Mutating a nanobody against a heavy metal transport/detoxification protein

The starting design is a nanobody that lays its CDR3 loop and neighbouring framework across the strands and one helix of its target, a heavy metal transport/detoxification protein from Planctomycetia. All structures and binding outcomes here are computed, not measured.

Target sequence: MSLLSRRSLLLAAAALTIAGLGSSVEARAESPAITYTTIQVKSMHCDACAKKIARKLYAIPGVVEVRADVPKNIAYVVPQKDKVLSPKQMWEAVEAAGFPVASLTGPTGTFQTKPR

Starting nanobody: QLQLVESGGGLVQAGGSLRLSCTASGRSSSMGWFRQGPGKEREFVALIDFDDGIIYYADSVKGRFTISRDNAKNTLYLQMNSLKSEDTAVYYCAALVWRPGDPKASYYWGKGTRVTVSS

Here is the predicted structure of the unmutated complex.
């Protein structure tokens, strides 16, 4: 019966998997990691600029944090767990704050022009 | 693992005030308050970014609510004044553990504290 040798090999692979599980369980007690969106703004040179942009972004359902790197003209948008924020909504929120967007990179892709 | 414990919720008449507290078991990059009213999605209320000190408010609470921090106690506060029935919700403390350059962010929630505003 040649099928027994295949099952034995699968059991050996399963043993390797079990060893990996034993070491990783404790690390998973922490909060799950969340992929955030990075928005390059063409001109965001002050804290007031960052506040205007963040105010519009926080109005989007599912946004839990907006952070800014003013010297680099970057806004970061952190979604709720398991939420996929619309790239179009975020792009338009920054524009509605009065600031043109250079690019947007998130879990659904990188955009050099306003997403559809 | 970061733990967040809220307190200060309760029943209050419209026009009244409450002060919410949230004590964190460790450091974070920011802390904030979110709320969920009956039949609604969880919504942003206020947040402090600890790296630059910038404070954000939702338009619906601006001018009535004040967020503040006691660094020594690792405690975030939300002073809620001129309360309205629309402010009735479970209020959640949230904290972000993240640095620019990290590929992902970690976000923590408290259990929530209930605020009821009666007319």
């Amino acid at each position: 019966m040649s099928l027994l040798s295949r099952r034995s090999l699968l059991l050996a692979a399963a043993a390797l998997t079990i060893a990996g599980l034993g070491s990783s369980v404790e690390a998973r007690a922490e909060s799950p990691a969340i992929t955030y969106t990075t928005i390059q703004v063409k001109s965001m040179h002050c804290d007031a600029c960052a506040k205007k942009i963040a105010r519009k972004l926080y109005a989007i359902p599912g946004v839990v944090e907006v952070r800014a790197d003013v010297p680099k003209n970057i806004a970061y948008v952190v979604p709720q767990k398991d939420k996929v924020l619309s790239p179009k909504q975020m792009w338009e929120a920054v524009e509605a704050a009065g600031f043109p967007v250079a690019s947007l990179t998130g879990p659904t892709g990188t955009f050099q022009t306003k997403p559809r | 693992q970061l733990q967040l414990v809220e307190s200060g919720g309760g029943l209050v008449q419209a026009g009244g005030s409450l002060r919410l507290s949230c004590t964190a078991s460790g450091r974070s990059s920011s802390m904030g308050w979110f709320r969920q009213g009956p039949g609604k999605e969880r919504e942003f209320v206020a947040l402090i970014d600890f790296d630059d000190g910038i404070i954000y408010y939702a338009d619906s609470v601006k001018g009535r609510f004040t967020i503040s921090r006691d660094n020594a106690k690792n405690t975030l506060y939300l002073q809620m004044n001129s309360l309205k029935s629309e402010d009735t919700a479970v209020y959640y403390c949230a904290a972000l553990v993240w640095r620019p350059g990290d590929p992902k962010a970690s976000y923590y929630w408290g259990k929530g504290t209930r605020v009821t505003v009666s007319s």

Numbering is sequential along each chain, with no antibody scheme. In CDR3, W98 rests against target Y36, R67 and Y76, while binder A105 pairs its backbone with that of target I34. Binder F34, Y107 and W109 gather around target V64, and binder D49 and D51 form salt bridges with target R67. At the helix, binder F44 and Y56 meet target Y58. Each mutant is made from the template, meaning the best design so far.

1. The mutation is A to V at position 105, where alanine pairs with the backbone of target I34 and touches target V78. According to the prediction, this mutant binds worse than the template. It has no reliable placement; a branched side chain may be hard to fit into the loop as it stands.

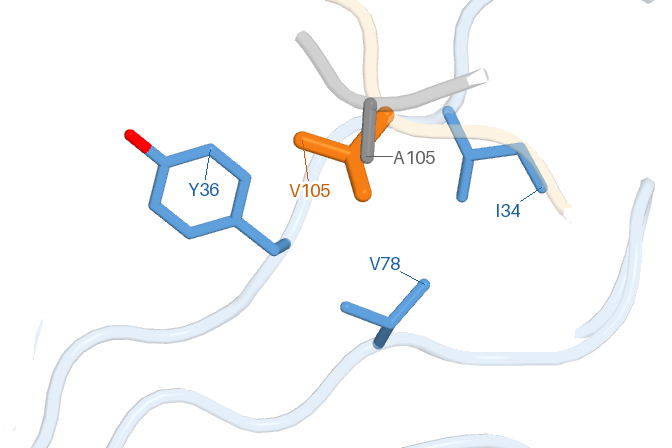
A to V at position 105, overlaid on the template's pose, with the old side chain gray, the new one orange and target I34, Y36 and V78 blue. Only one of the repeated predictions is pictured each time, with dashes for its possible hydrogen bonds; some don't hold up in repeat predictions, and the text doesn't count them.

2. Y to M at position 107 replaces a residue that hydrogen-bonds to target S31 and V64 and leans on the latter. Introduced into this binder, it is predicted to impair binding. The pose is uncertain, but methionine cannot supply tyrosine's side-chain hydrogen bond, which may matter in this template.

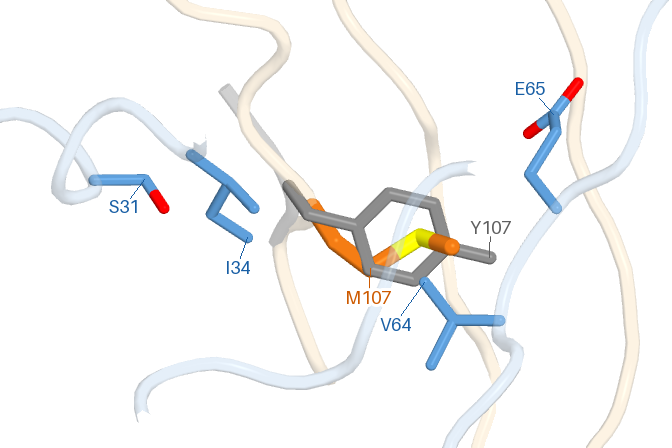
Y to M at position 107, overlaid on the template's pose near target S31, I34 and V64.

3. This mutant combines D to I at position 52, Y to F at 56 and D to V at 102. Binder D52 has no lasting contact, Y56 lies along target K51, A54 and Y58, and binder D102 bonds through its backbone to target Y36. The calculation marks it as probably a worse binder. No dependable complex emerges, and the blame cannot be divided.

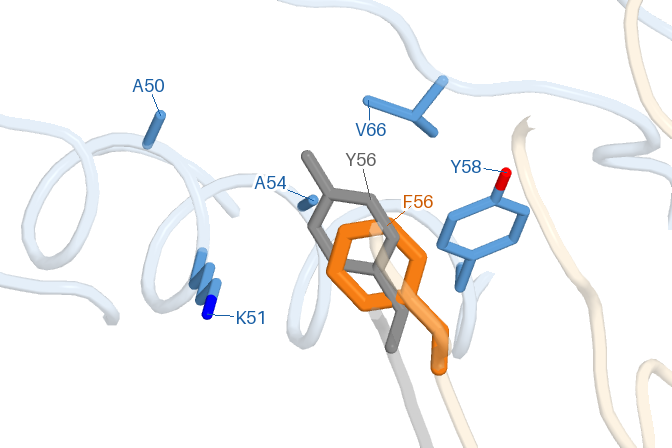
Y to F at position 56, with target K51, A54 and Y58.

4. S to D at position 29 comes with L to A at 96 and G to S at 101. The leucine rests on target E65, while the serine and glycine only graze target R67 and Y36, respectively. The prediction has this mutant binding worse than the template. Its placement is unresolved, so contacts offer no explanation.

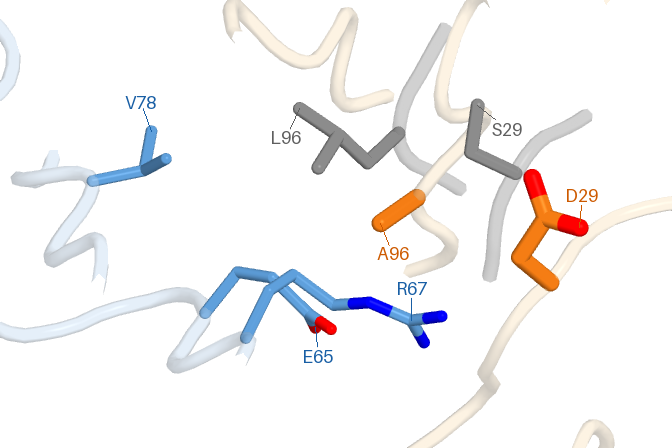
L to A at position 96 and S to D at 29, with target E65, R67 and V78.

5. The mutations are I to F at position 54, V to I at 97 and S to Y at 106. Only the isoleucine starts with steady contacts, at target D47 and K51. Together they have little effect on predicted binding, and the template stays. The new tyrosine lies over target S31, P32 and A33 while the phenylalanine loses contact, so gain and loss may cancel.

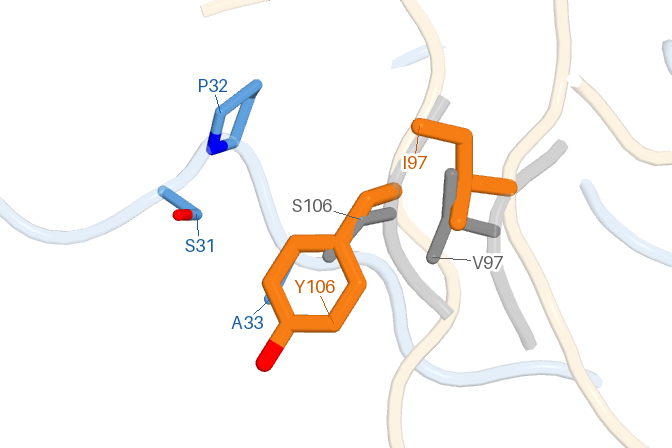
S to Y at position 106 and V to I at 97, with target S31, P32 and A33.

6. G to E at position 101 accompanies A to F at 105 and S to L at 106. The glycine brushes target Y36, the alanine meets target I34 and V78, and the serine has no regular partner. This is probably a worse binder, by the calculation. No trustworthy pose results; crowding at 105 would fit mutant 1, but is not isolated here.

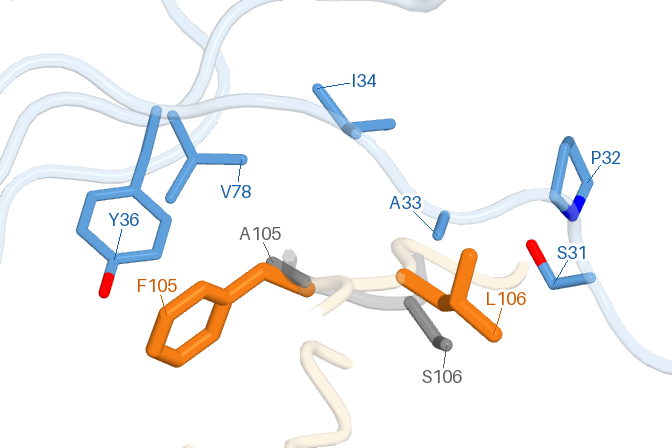
A to F at position 105 and S to L at 106, overlaid on the template's pose near target A33, I34 and V78.

7. P to G at position 103 replaces a proline that just reaches target Y36. According to the prediction, the mutant binds better, and it becomes the template. Binder G103 now makes a main-chain hydrogen bond with the backbone of target Y36. Proline lacks an amide hydrogen and restricts the chain, so glycine plausibly lets the loop extend its backbone pairing.

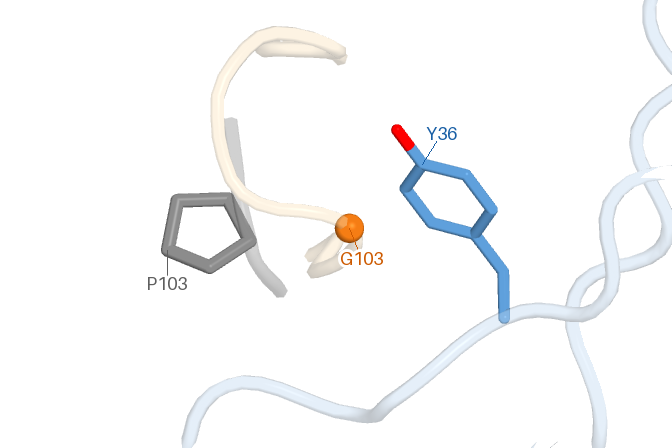
P to G at position 103, with target Y36.

8. This mutant carries W to S at position 98, G to N at 103 and S to G at 106. The tryptophan contacts target Y36, R67 and Y76, the glycine pairs with target Y36, and the serine skims target S31 to A33. These mutations are predicted to impair binding severely. The complex is poorly defined; losing the broad indole is a likely cause, though the others may contribute.

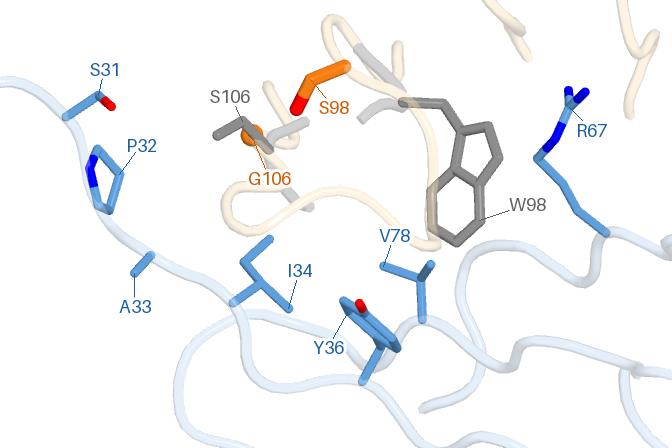
W to S at position 98 and S to G at 106, with target A33, Y36, R67 and V78.

9. I to F at position 54 is made alone, where isoleucine touches target D47 and K51. It computes as probably neutral and is not kept. The ring retains only target D47, while binder R42 gains a backbone hydrogen bond to target Q80. As in mutant 5, this edge of the interface seems to matter little.

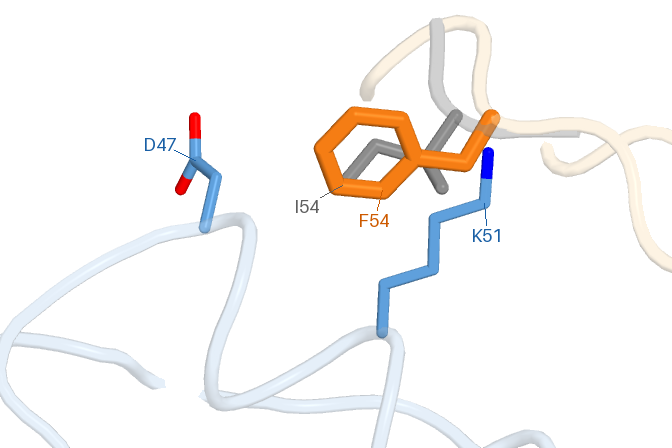
I to F at position 54, with target D47 and K51.

10. P to Y at position 100 replaces a proline whose backbone bonds to target Y36. The prediction is weaker binding than the template's. Tyrosine hydrogen-bonds to target R67 instead, and contacts appear elsewhere, including binder W98 against target V78. These gains may not repay the lost bond to target Y36.

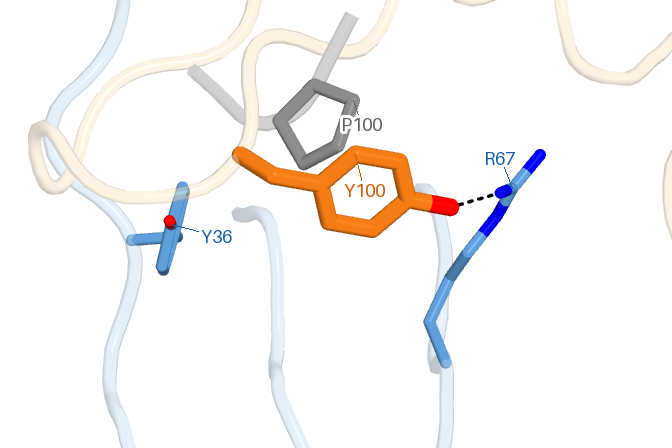
P to Y at position 100, with target Y36 and R67.

11. S to D at position 29 adds a charge where serine lightly touches target R67. In this binder it is expected to impair binding. The nanobody docks differently, with the aspartate in a salt bridge to target K51. That ion pair apparently does not make up for leaving the earlier arrangement.

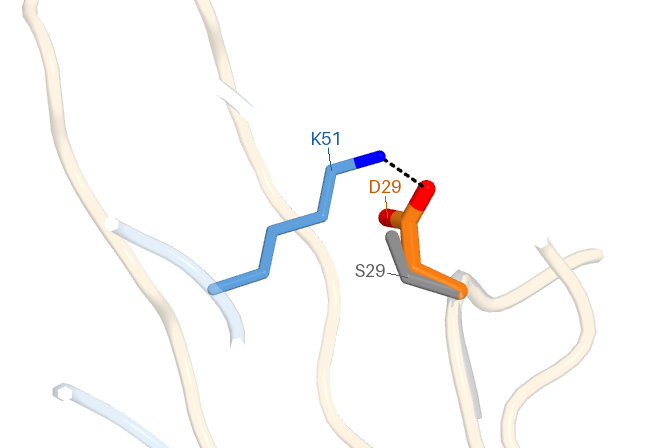
S to D at position 29 beside target K51, with the template laid onto the mutant's pose.

12. L to Y at position 47 joins L to I at 96 and Y to G at 107. Both leucines contact target E65, the second also target R67 and V78, and the tyrosine engages target S31, I34, V64, Q80 and K81. The calculation suggests a much worse binder. The nanobody shifts, bringing its Y47 against target R55 and its I96 against target Y58. Emptying position 107 may release the hold around target V64, though the mutations cannot be separated.

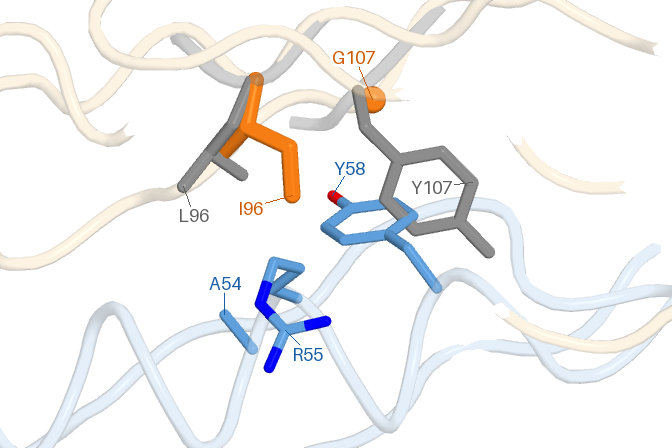
Y to G at position 107 and L to I at 96 near target A54, R55 and Y58, with the template laid onto the mutant's pose.

13. The mutations are P to Y at position 100, K to T at 104 and Y to V at 107. The proline bonds to target Y36, the lysine touches target A33 and bonds to target T35, and the old tyrosine engages target S31, I34, V64, Q80 and K81. According to the prediction, this mutant binds far better, and it becomes the template. Binder Y100 keeps the backbone bond to target Y36 while bonding to target R67 and resting on target Y76. Binder T104 covers target A33 and I34, and binder V107 sits on target I34 and V64. Since Y100 alone is unfavourable, the smaller residues may let the loop settle so that it fits, but the credit belongs to the combination.

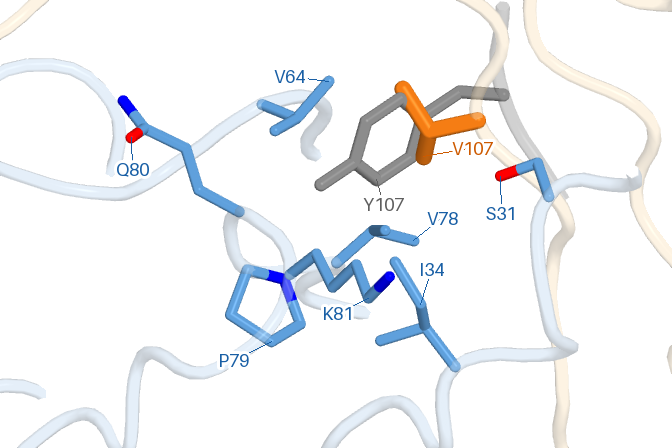
Y to V at position 107, with target S31, I34, V64 and Q80.

14. This mutant has D to Y at position 51, G to D at 103 and Y to V at 108. Binder D51 forms a salt bridge with target R67, binder G103 pairs with target Y36, and binder Y108 grazes target S31. Introduced together, they greatly impair predicted binding. No convincing pose remains; removing the salt bridge or disturbing the backbone pairing could each be responsible.

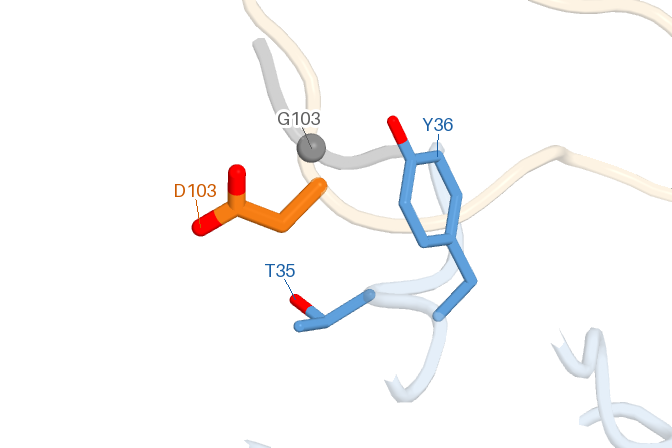
G to D at position 103, overlaid on the template's pose near target T35 and Y36.

15. W to Y at position 98 comes with R to Y at 99 and Y to Q at 108. The tryptophan spans target Y36, E65, R67, Y76 and V78, hydrogen-bonding to the glutamate; the other two scarcely reach the target. The computed verdict is probably a far worse binder. Binder Y98 ends up at target S8, binder Y99 takes over target Y36, R67 and V78, and binder Y100 loses its bond to target Y36. Tyrosine seems a poor substitute for the indole, although that change is not tested alone.

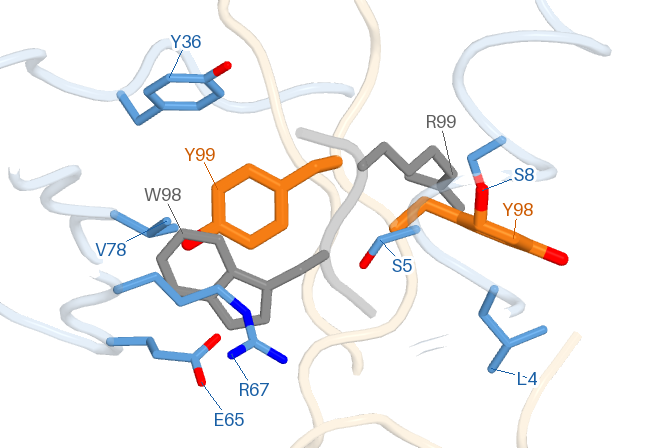
W to Y at position 98 and R to Y at 99 near target S8, Y36, R67 and V78, with the template laid onto the mutant's pose.

16. S to D at position 29 is combined with L to A at 96 and A to V at 105. The serine's backbone bonds to target R67, the leucine contacts target V64, E65 and V78, and the alanine meets target I34 and V78. Predicted binding is about that of the template, which stays. The backbone bonds survive, and binder V105 adds contact with target Y36 while position 96 loses most of its packing. Each mutation appears in an unfavourable mutant earlier, so this template may be more forgiving, or the size changes may compensate.

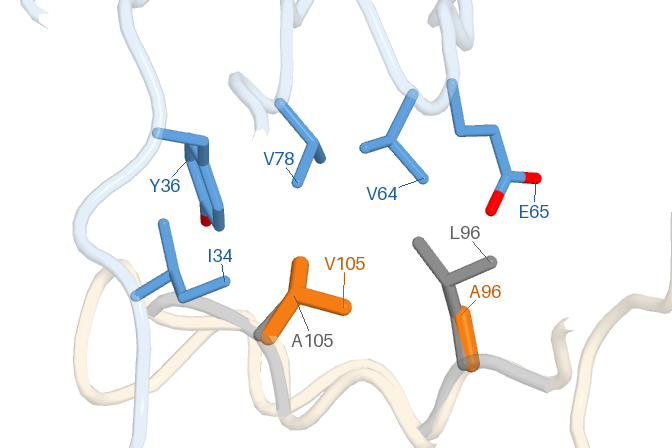
A to V at position 105 and L to A at 96, with target I34, Y36, E65 and V78.

17. T to H at position 104 replaces a threonine lying on target A33 and I34. In this binder it has essentially no effect on predicted binding and is not kept. Histidine preserves those contacts and adds a hydrogen bond to target T35, which may gain little over bonding to water.

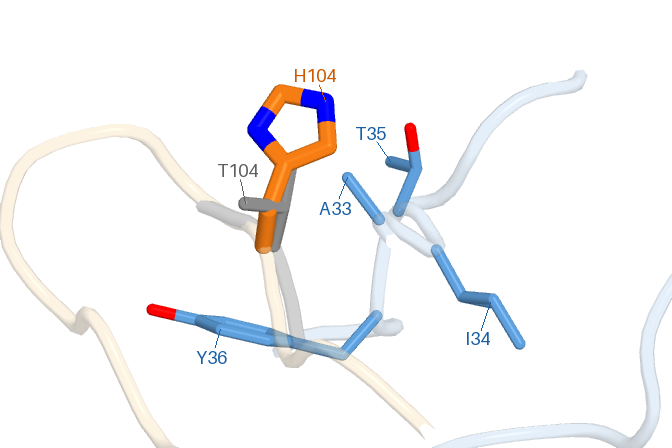
T to H at position 104, with target A33, I34 and T35.

The best design is mutant 13, predicted to bind far better than the start, with a confidently modelled interface. It carries P to Y at position 100, P to G at 103, K to T at 104 and Y to V at 107.

Final nanobody: QLQLVESGGGLVQAGGSLRLSCTASGRSSSMGWFRQGPGKEREFVALIDFDDGIIYYADSVKGRFTISRDNAKNTLYLQMNSLKSEDTAVYYCAALVWRYGDGTASVYWGKGTRVTVSS

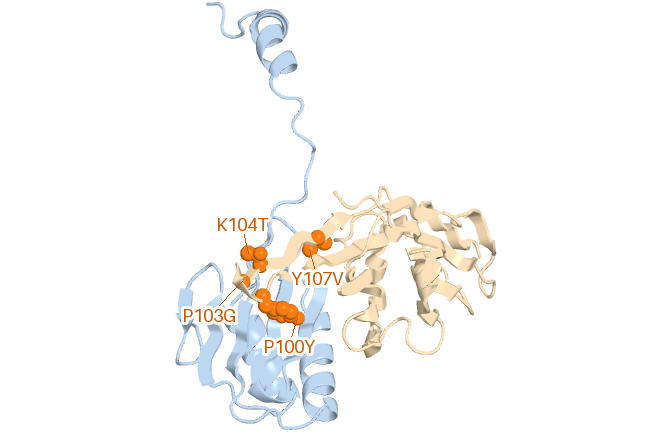
The whole final complex, with the target pale blue, the binder pale orange and side chains that differ from the start as orange spheres.

The predictions favour a CDR3 that pairs its backbone with target I34 and Y36, through alanine at binder position 105 and glycine at 103. That glycine is the only improvement traced to a single mutation. They also favour tryptophan at 98, spread across target Y36 and the strand residues E65, R67, Y76 and V78. Tyrosine at binder position 100 is favoured in company with threonine at 104 and a compact hydrophobic valine at 107, over target I34 and V64; histidine serves about as well at 104.

Around this core, the best design keeps its acidic D49 and D51 beside target R67 and its aromatic F44 and Y56 against target Y58, though none is tested alone. The predictions argue against proline at binder position 103, and against combinations that replace W98, strip the side chain from 107, or put aspartate or asparagine at 103. Aspartate at 29 and extra bulk at 105 are risky, tolerated only in one combination on the final template. Above all, added contacts do not by themselves improve predicted binding, least of all when they cost the loop its backbone pairing or move the nanobody out of its pose.